# Engineering a minibinder against a DUF2513 protein

The target is a bacterial DUF2513 domain-containing protein.

Target sequence: MKVDKEYLKQLLEAFESAERPTTNIRELEAKGFHYDDDKFVFHTDILVDKGYIESFAQSARGVGYTMMGNGQRGWSVVPIRLTAFGHDFIESLNEPNVWAEIQANFKESSLDTISSVAKDLAKGYAKQKVKALLEAAGS

Starting binder: SRMIRRLFVQLLMEYFRGGLYSLFYVVFEAFKEEVRRRQRGVMGERELERLIRELDEDFEAFVRWSERERAQ

The two are predicted to dock like this:
Amino acid sequence: MKVDKEYLKQLLEAFESAERPTTNIRELEAKGFHYDDDKFVFHTDILVDKGYIESFAQSARGVGYTMMGNGQRGWSVVPIRLTAFGHDFIESLNEPNVWAEIQANFKESSLDTISSVAKDLAKGYAKQKVKALLEAAGS
Amino acid sequence: SRMIRRLFVQLLMEYFRGGLYSLFYVVFEAFKEEVRRRQRGVMGERELERLIRELDEDFEAFVRWSERERAQ
């Protein structure tokens, strides 16, 4: 299964929209992310492994599952959160010019490279927008 | 200038509406830097420093407002 970057962005947005410092699989399910789907497990496992999100479970994998002997997953509702790295990443991607640039020029790049580039692009576009605004105002 | 402060708040509002909350500080620092660069030699140093303090106050007020709005 390959990483779906559009799905990953939507998933990070779901974490970002949490009203409290942590969320859980029930809250994510209410946002349309069915937690026992292979796509969900694959992407949340990658996010945990890369340090974009973290789970407070001690004995479960990913965001709260264990593997059972019948090939099914057993789920626990445990706190999960975006890390600081995860927050910076998704907020950078929410800038429309950043996301467009990533899709055009960095689609084949590693997730860590995309995260670093996204932060730099977001800062650059903000500075450019300030400069253009004040230039247009004649100040 | 009243126009400069209005543009600042308008730009912050664009970022708020876009959900770009972590970029407020980047916008704020960039805006102050650009104001200093454009206004040096145009207005007196006291006047420029007062404008910068007013932007600081506007930013602080905006952040408090945004936190209240997001808590609802």

All structures and effects described here are unverified predictions from a structural model, not measurements.

## The start of the second helix

The first design carries S22F. Binder S22, early in the second helix, hydrogen-bonds to target E91 through both side chain and backbone. Relative to the starting sequence, S22F makes a better predicted binder. F22 keeps the backbone bond and lies against target D88, E91 and S92, so the surface its ring covers probably outweighs the lost hydroxyl bond. This design becomes the baseline, the best so far, on which further swaps are made.

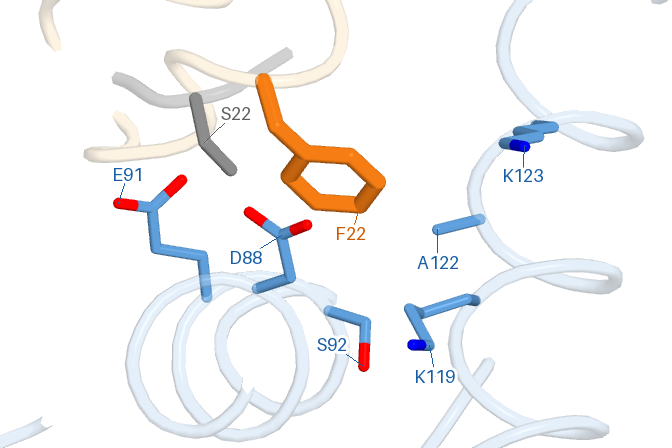
S22F beside target D88, E91, S92 and K119, with the old side chain in gray, the new one in orange and target residues in blue. Dashes in these pictures mark polar contacts in a single prediction; the discussion ignores those that don't recur across predictions.

Next door comes Y21H/Y25D. Binder Y21 rests on target E91 and bonds to it through the backbone, while Y25 has no lasting contact. Predicted binding strength is higher than for the baseline. H21 keeps only the backbone bond, D25 stays clear of the target, and binder G19 gains a backbone hydrogen bond to target N94. The neighboring loop may sit better, but neither swap can be credited alone. Both are carried forward.

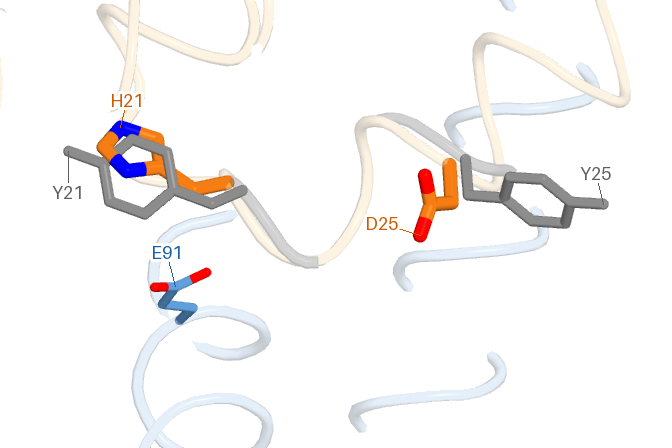
Y21H/Y25D, shown with target E91.

## Along the target's K119–A137 helix

Y15D/R38Y alters both binder helices. Y15, in the first, touches target A126, and R38, in the second, touches target L134 and E135. The model suggests that the pair severely hinders recognition. No reliable bound arrangement emerges, so the damage cannot be assigned, although trading a ring for a charge beside alanine is a plausible cause. The baseline stands.

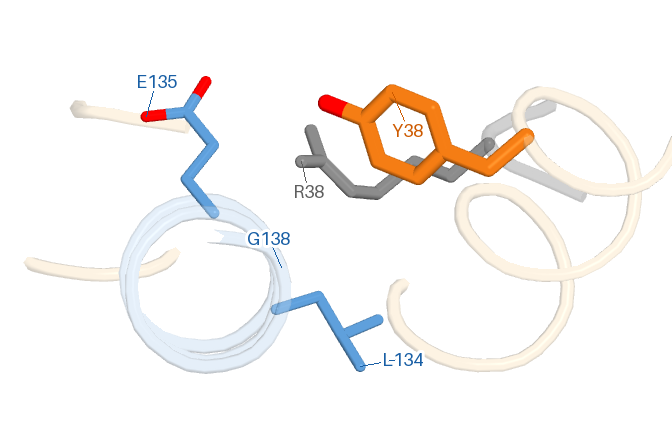
R38Y near target L134, E135 and G138, with the variant laid onto the earlier design's pose.

V26Y enlarges a second-helix residue that touches target K123 and K127. The swap is a predicted gain for binding. Y26 lies against target K123 and A126, while binder L20 now reaches target S92 and binder F22 reaches target K119, though binder A30 loses its contacts. A flat ring probably suits the hydrocarbon stem of lysine and the space over a small alanine. Y26 joins the baseline.

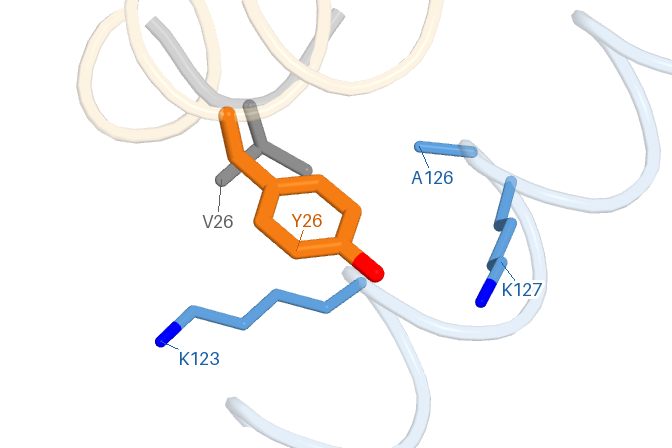
V26Y beside target K123, A126 and K127.

Y26R/Q39P replaces that tyrosine on target K123 and A126, together with a second-helix glutamine that has no stable contact. This variant is expected to bind far less tightly, and the model cannot place it with confidence. Arginine among target lysines may be repelled, and proline may disrupt the helix; either could suffice. Neither swap is kept.

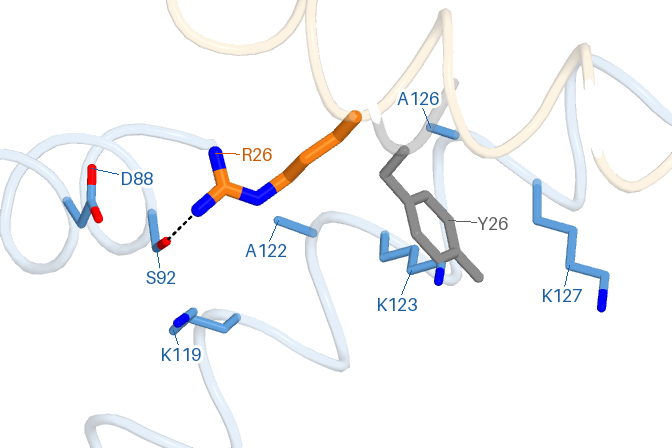
Y26R among target residues including K119, K123, A126 and K127.

L23M changes a second-helix leucine resting on target A122 and K123. Relative to the baseline, it makes a poorer predicted binder and is set aside. M23 touches the same residues, and binder Y26 gains target K127, but binder F22 loses target K119. Branched leucine may hold this cluster more firmly than flexible methionine.

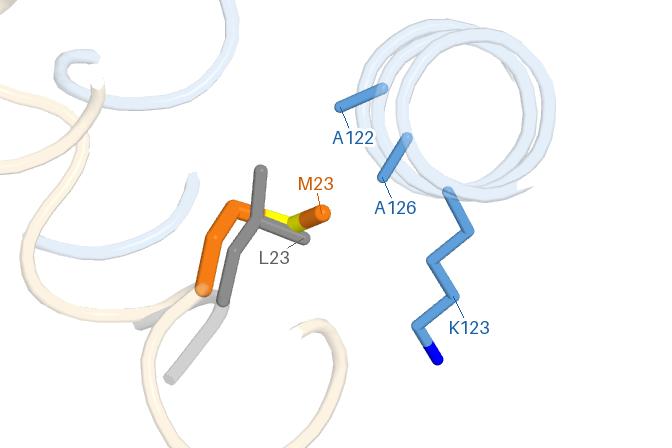
L23M beside target A122, K123 and A126.

## The connecting loop and the flanking helices

L20N lies in the loop between the binder's helices, where leucine contacts target S92, N94 and E95. Computed binding strength falls far below the baseline, so leucine stays. N20 only grazes those residues and target E91. Although this patch is polar, it seems to reward close nonpolar packing more than an amide that is equally well satisfied in water.

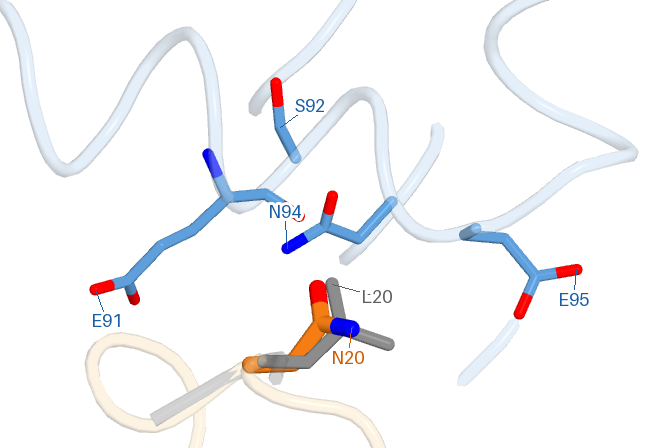
L20N beside target E91, S92, N94 and E95.

R38Q shortens and neutralizes the binder arginine lying on target L134 and E135. The model suggests that recognition is essentially unaffected. Q38 loses E135, but still touches L134 and hydrogen-bonds to its backbone, which may compensate. The positive charge appears dispensable, though the baseline retains R38.

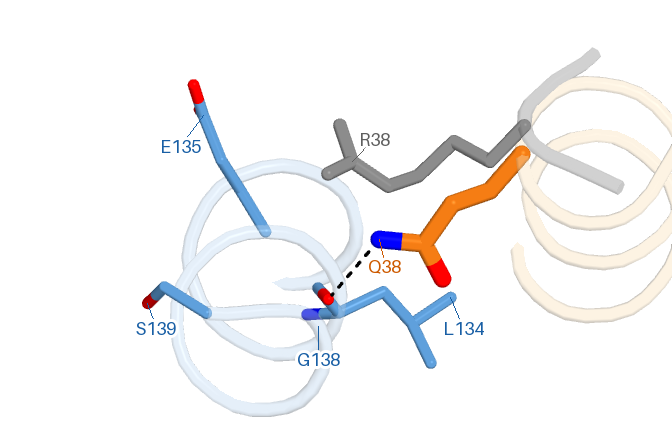
R38Q near target L134, E135, G138 and S139.

Y15N removes the first-helix ring that now contacts target A126 and K129. The swap is a large predicted loss for binding and is rejected. N15 makes no persistent contact. Binder H21 gains a hydrogen bond to target E91, but the binder loop loosens: G19 loses its bond to target N94, and L20 leaves target S92 and N94. Y15 therefore seems both to cover the target helix and to brace the loop, consistent with the result for Y15D/R38Y.

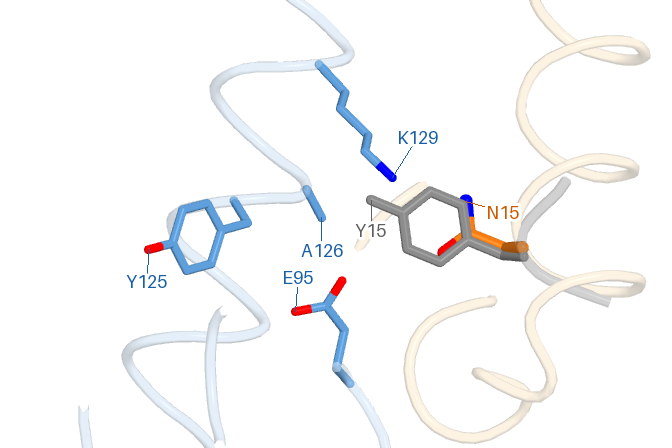
Y15N near target E95, Y125, A126 and K129.

R38F puts a ring in place of the binder arginine on target L134 and E135. The variant is expected to bind less tightly, and the baseline is unchanged. F38 touches the same residues, while distant contacts lapse between binder L20 and target S92 and between binder F22 and target K119. The local contacts do not explain the decline; a rigid ring might shift the binder where flexible arginine or glutamine would adapt.

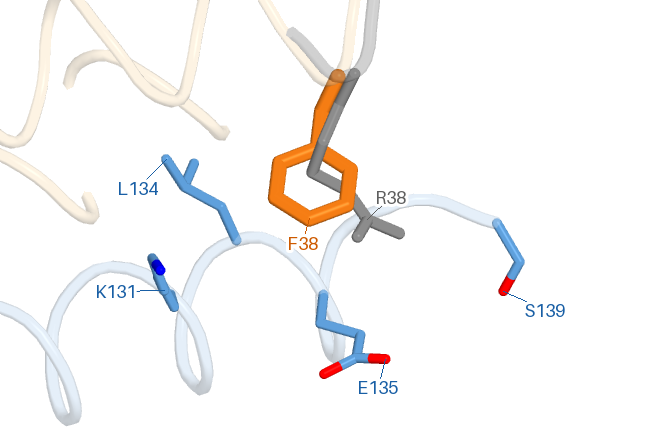
R38F near target K131, L134, E135 and S139.

## The middle of the interface

F22S/Y26P removes two binder rings: F22, on target D88, E91, S92 and K119, and Y26, on target K123 and A126. Relative to the baseline, the pair makes a much poorer predicted binder and is discarded. S22 restores its side-chain bond to E91 but does not reach S92 or K119, and P26 touches only K123. Binder G19, L20 and L23 also lose contacts. Serine was already less favorable at position 22, and proline probably adds helix strain, but their shares cannot be separated.

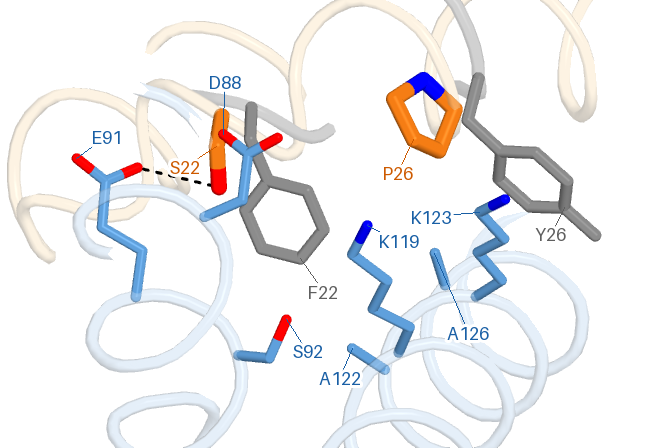
F22S/Y26P among target residues including E91, S92, K119, K123 and A126.

L11I/E14D makes conservative swaps in the binder's first helix, where L11 touches target L133 and E14 forms a salt bridge with target K129. Predicted binding strength is level with the baseline, which remains in place. I11 contacts target K129, V130 and L133, while the shorter D14 loses the bridge. Either the bridge contributes little or the added packing offsets its loss.

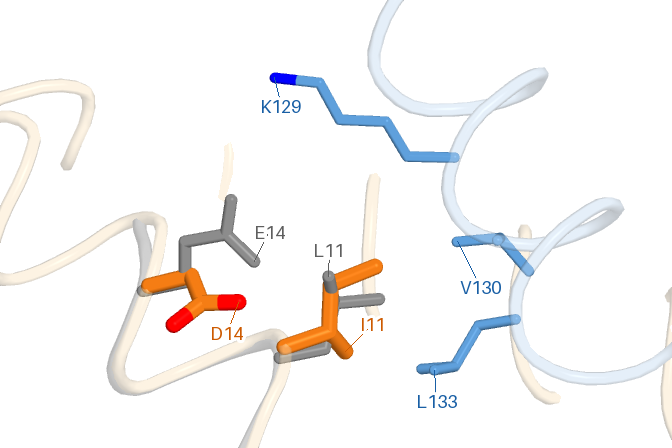
L11I/E14D beside target K129, V130 and L133.

L11K/E14L changes the chemistry of the same binder residues, the leucine on target L133 and the glutamate paired with target K129. The model suggests that this greatly hinders recognition, and it finds no dependable binding position. Since the previous design tolerates losing the bridge, the likelier cause is a lysine pressed against nonpolar V130 and L133 and close to K129, though neither swap is tested alone. Both are dropped.

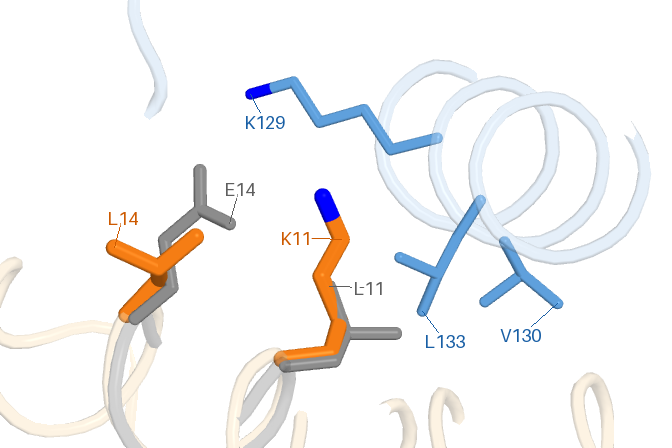
L11K/E14L beside target K129, V130 and L133.

## The second helix and its loop

E34D shortens a binder glutamate that lies on target V130, K131 and L134. The swap is predicted to be neutral for binding and is not adopted. D34 loses V130 but keeps the others, and binder R38 gains a hydrogen bond to the backbone of target K131. Full reach seems unnecessary here.

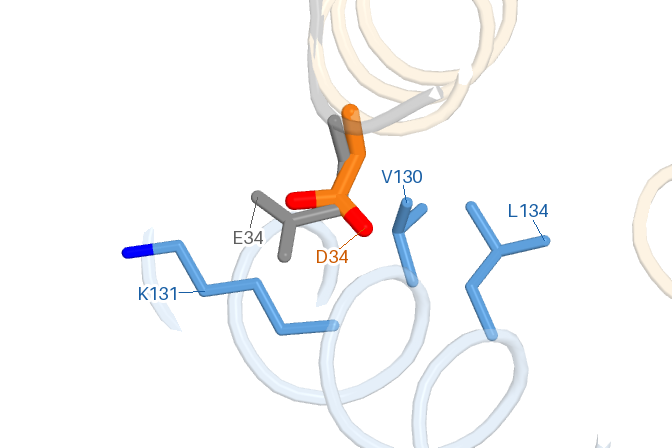
E34D beside target V130, K131 and L134.

Y26W enlarges the binder ring on target K123 and A126. This variant is expected to bind less tightly, so tyrosine stays. W26 touches K123 and hydrogen-bonds to its backbone, but loses A126, while binder L20 loses target N94. The site apparently rewards fit over bulk, with tyrosine ahead of both valine and tryptophan.

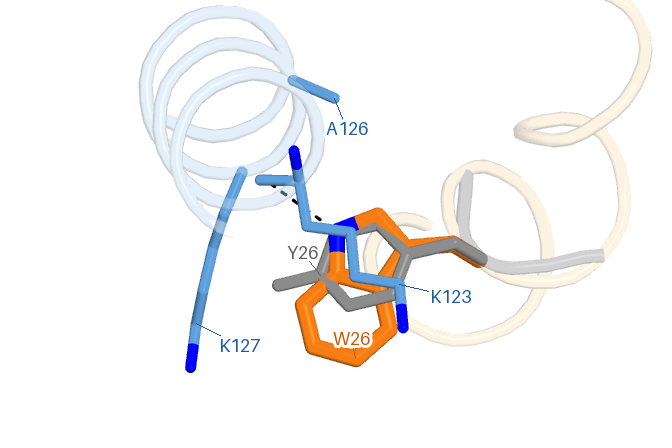
Y26W beside target K123, A126 and K127.

E34V removes the charge from the binder glutamate on target V130, K131 and L134. Relative to the baseline, it makes an equivalent predicted binder and is not carried forward. V34 keeps those contacts, binder Y26 reaches target K127, and binder E33 forms a salt bridge with that lysine. Together with E34D, this implies that position 34 needs no particular length or charge.

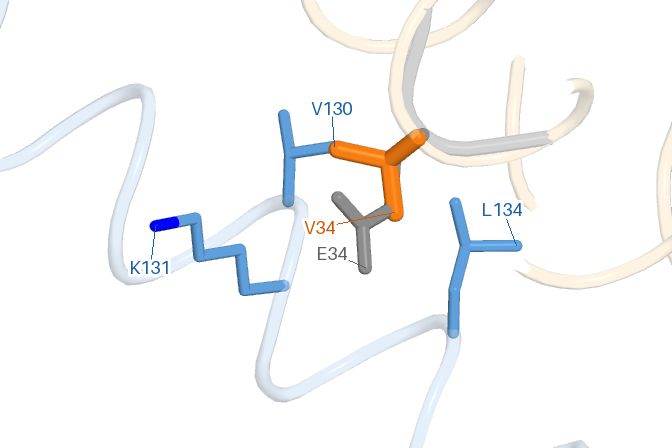
E34V beside target V130, K131 and L134.

L20S shrinks the binder's loop leucine on target S92, N94 and E95. Predicted binding strength is lower than for the baseline, and the swap is not kept. S20 hydrogen-bonds to the backbone of target E91 but gives up leucine's packing. That bond may explain why serine costs less than asparagine, yet neither polar residue replaces leucine.

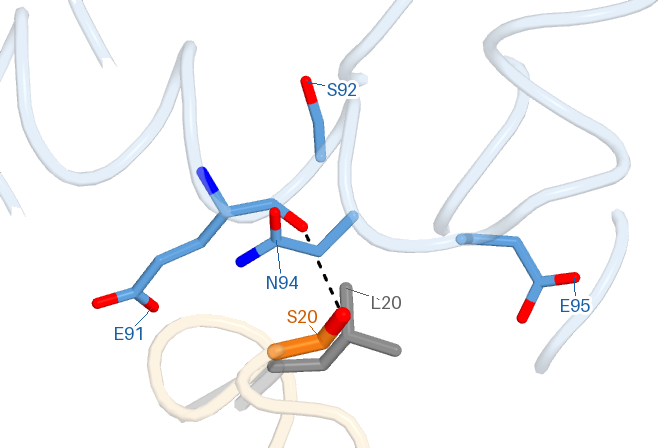
L20S beside target E91, S92, N94 and E95.

## What the target favors

The best design overall carries Y21H/S22F/Y25D/V26Y. It is predicted to bind far better than the starting sequence, with a confidently modelled interface.

Final binder: SRMIRRLFVQLLMEYFRGGLHFLFDYVFEAFKEEVRRRQRGVMGERELERLIRELDEDFEAFVRWSERERAQ

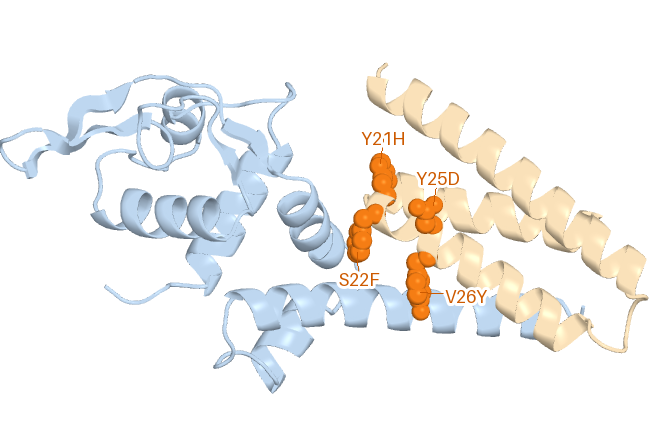
The final complex, with the target in pale blue, the binder in pale orange and side chains that differ from the start as orange spheres.

The predictions favor a cluster of nonpolar and aromatic side chains around the binder's loop, even where the target surface is charged. Binder Y15 covers target A126 and K129, L20 covers S92, N94 and E95, F22 spans D88, E91, S92 and K119, L23 rests on A122 and K123, and Y26 fits over K123 and A126. Backbone hydrogen bonds from binder residues 19, 21 and 22 tie this cluster to target N94 and E91.

Farther along, target V130, L133 and L134 are covered by binder L7, L11, F31 and V35. Of these only position 11 is varied, and it appears to suit leucine or isoleucine. Binder position 34 accepts glutamate, aspartate or valine, position 38 accepts arginine or glutamine, and the salt bridge from position 14 can be lost, at least alongside I11.

The predictions disfavor small polar residues at binder positions 15, 20 and 22, methionine at 23, tryptophan at 26 and phenylalanine at 38. Paired swaps also caution, less conclusively, against positive charge at 11 or 26 and proline in the second helix. Within the central cluster, a well-fitting side chain appears to be worth more than an extra hydrogen bond.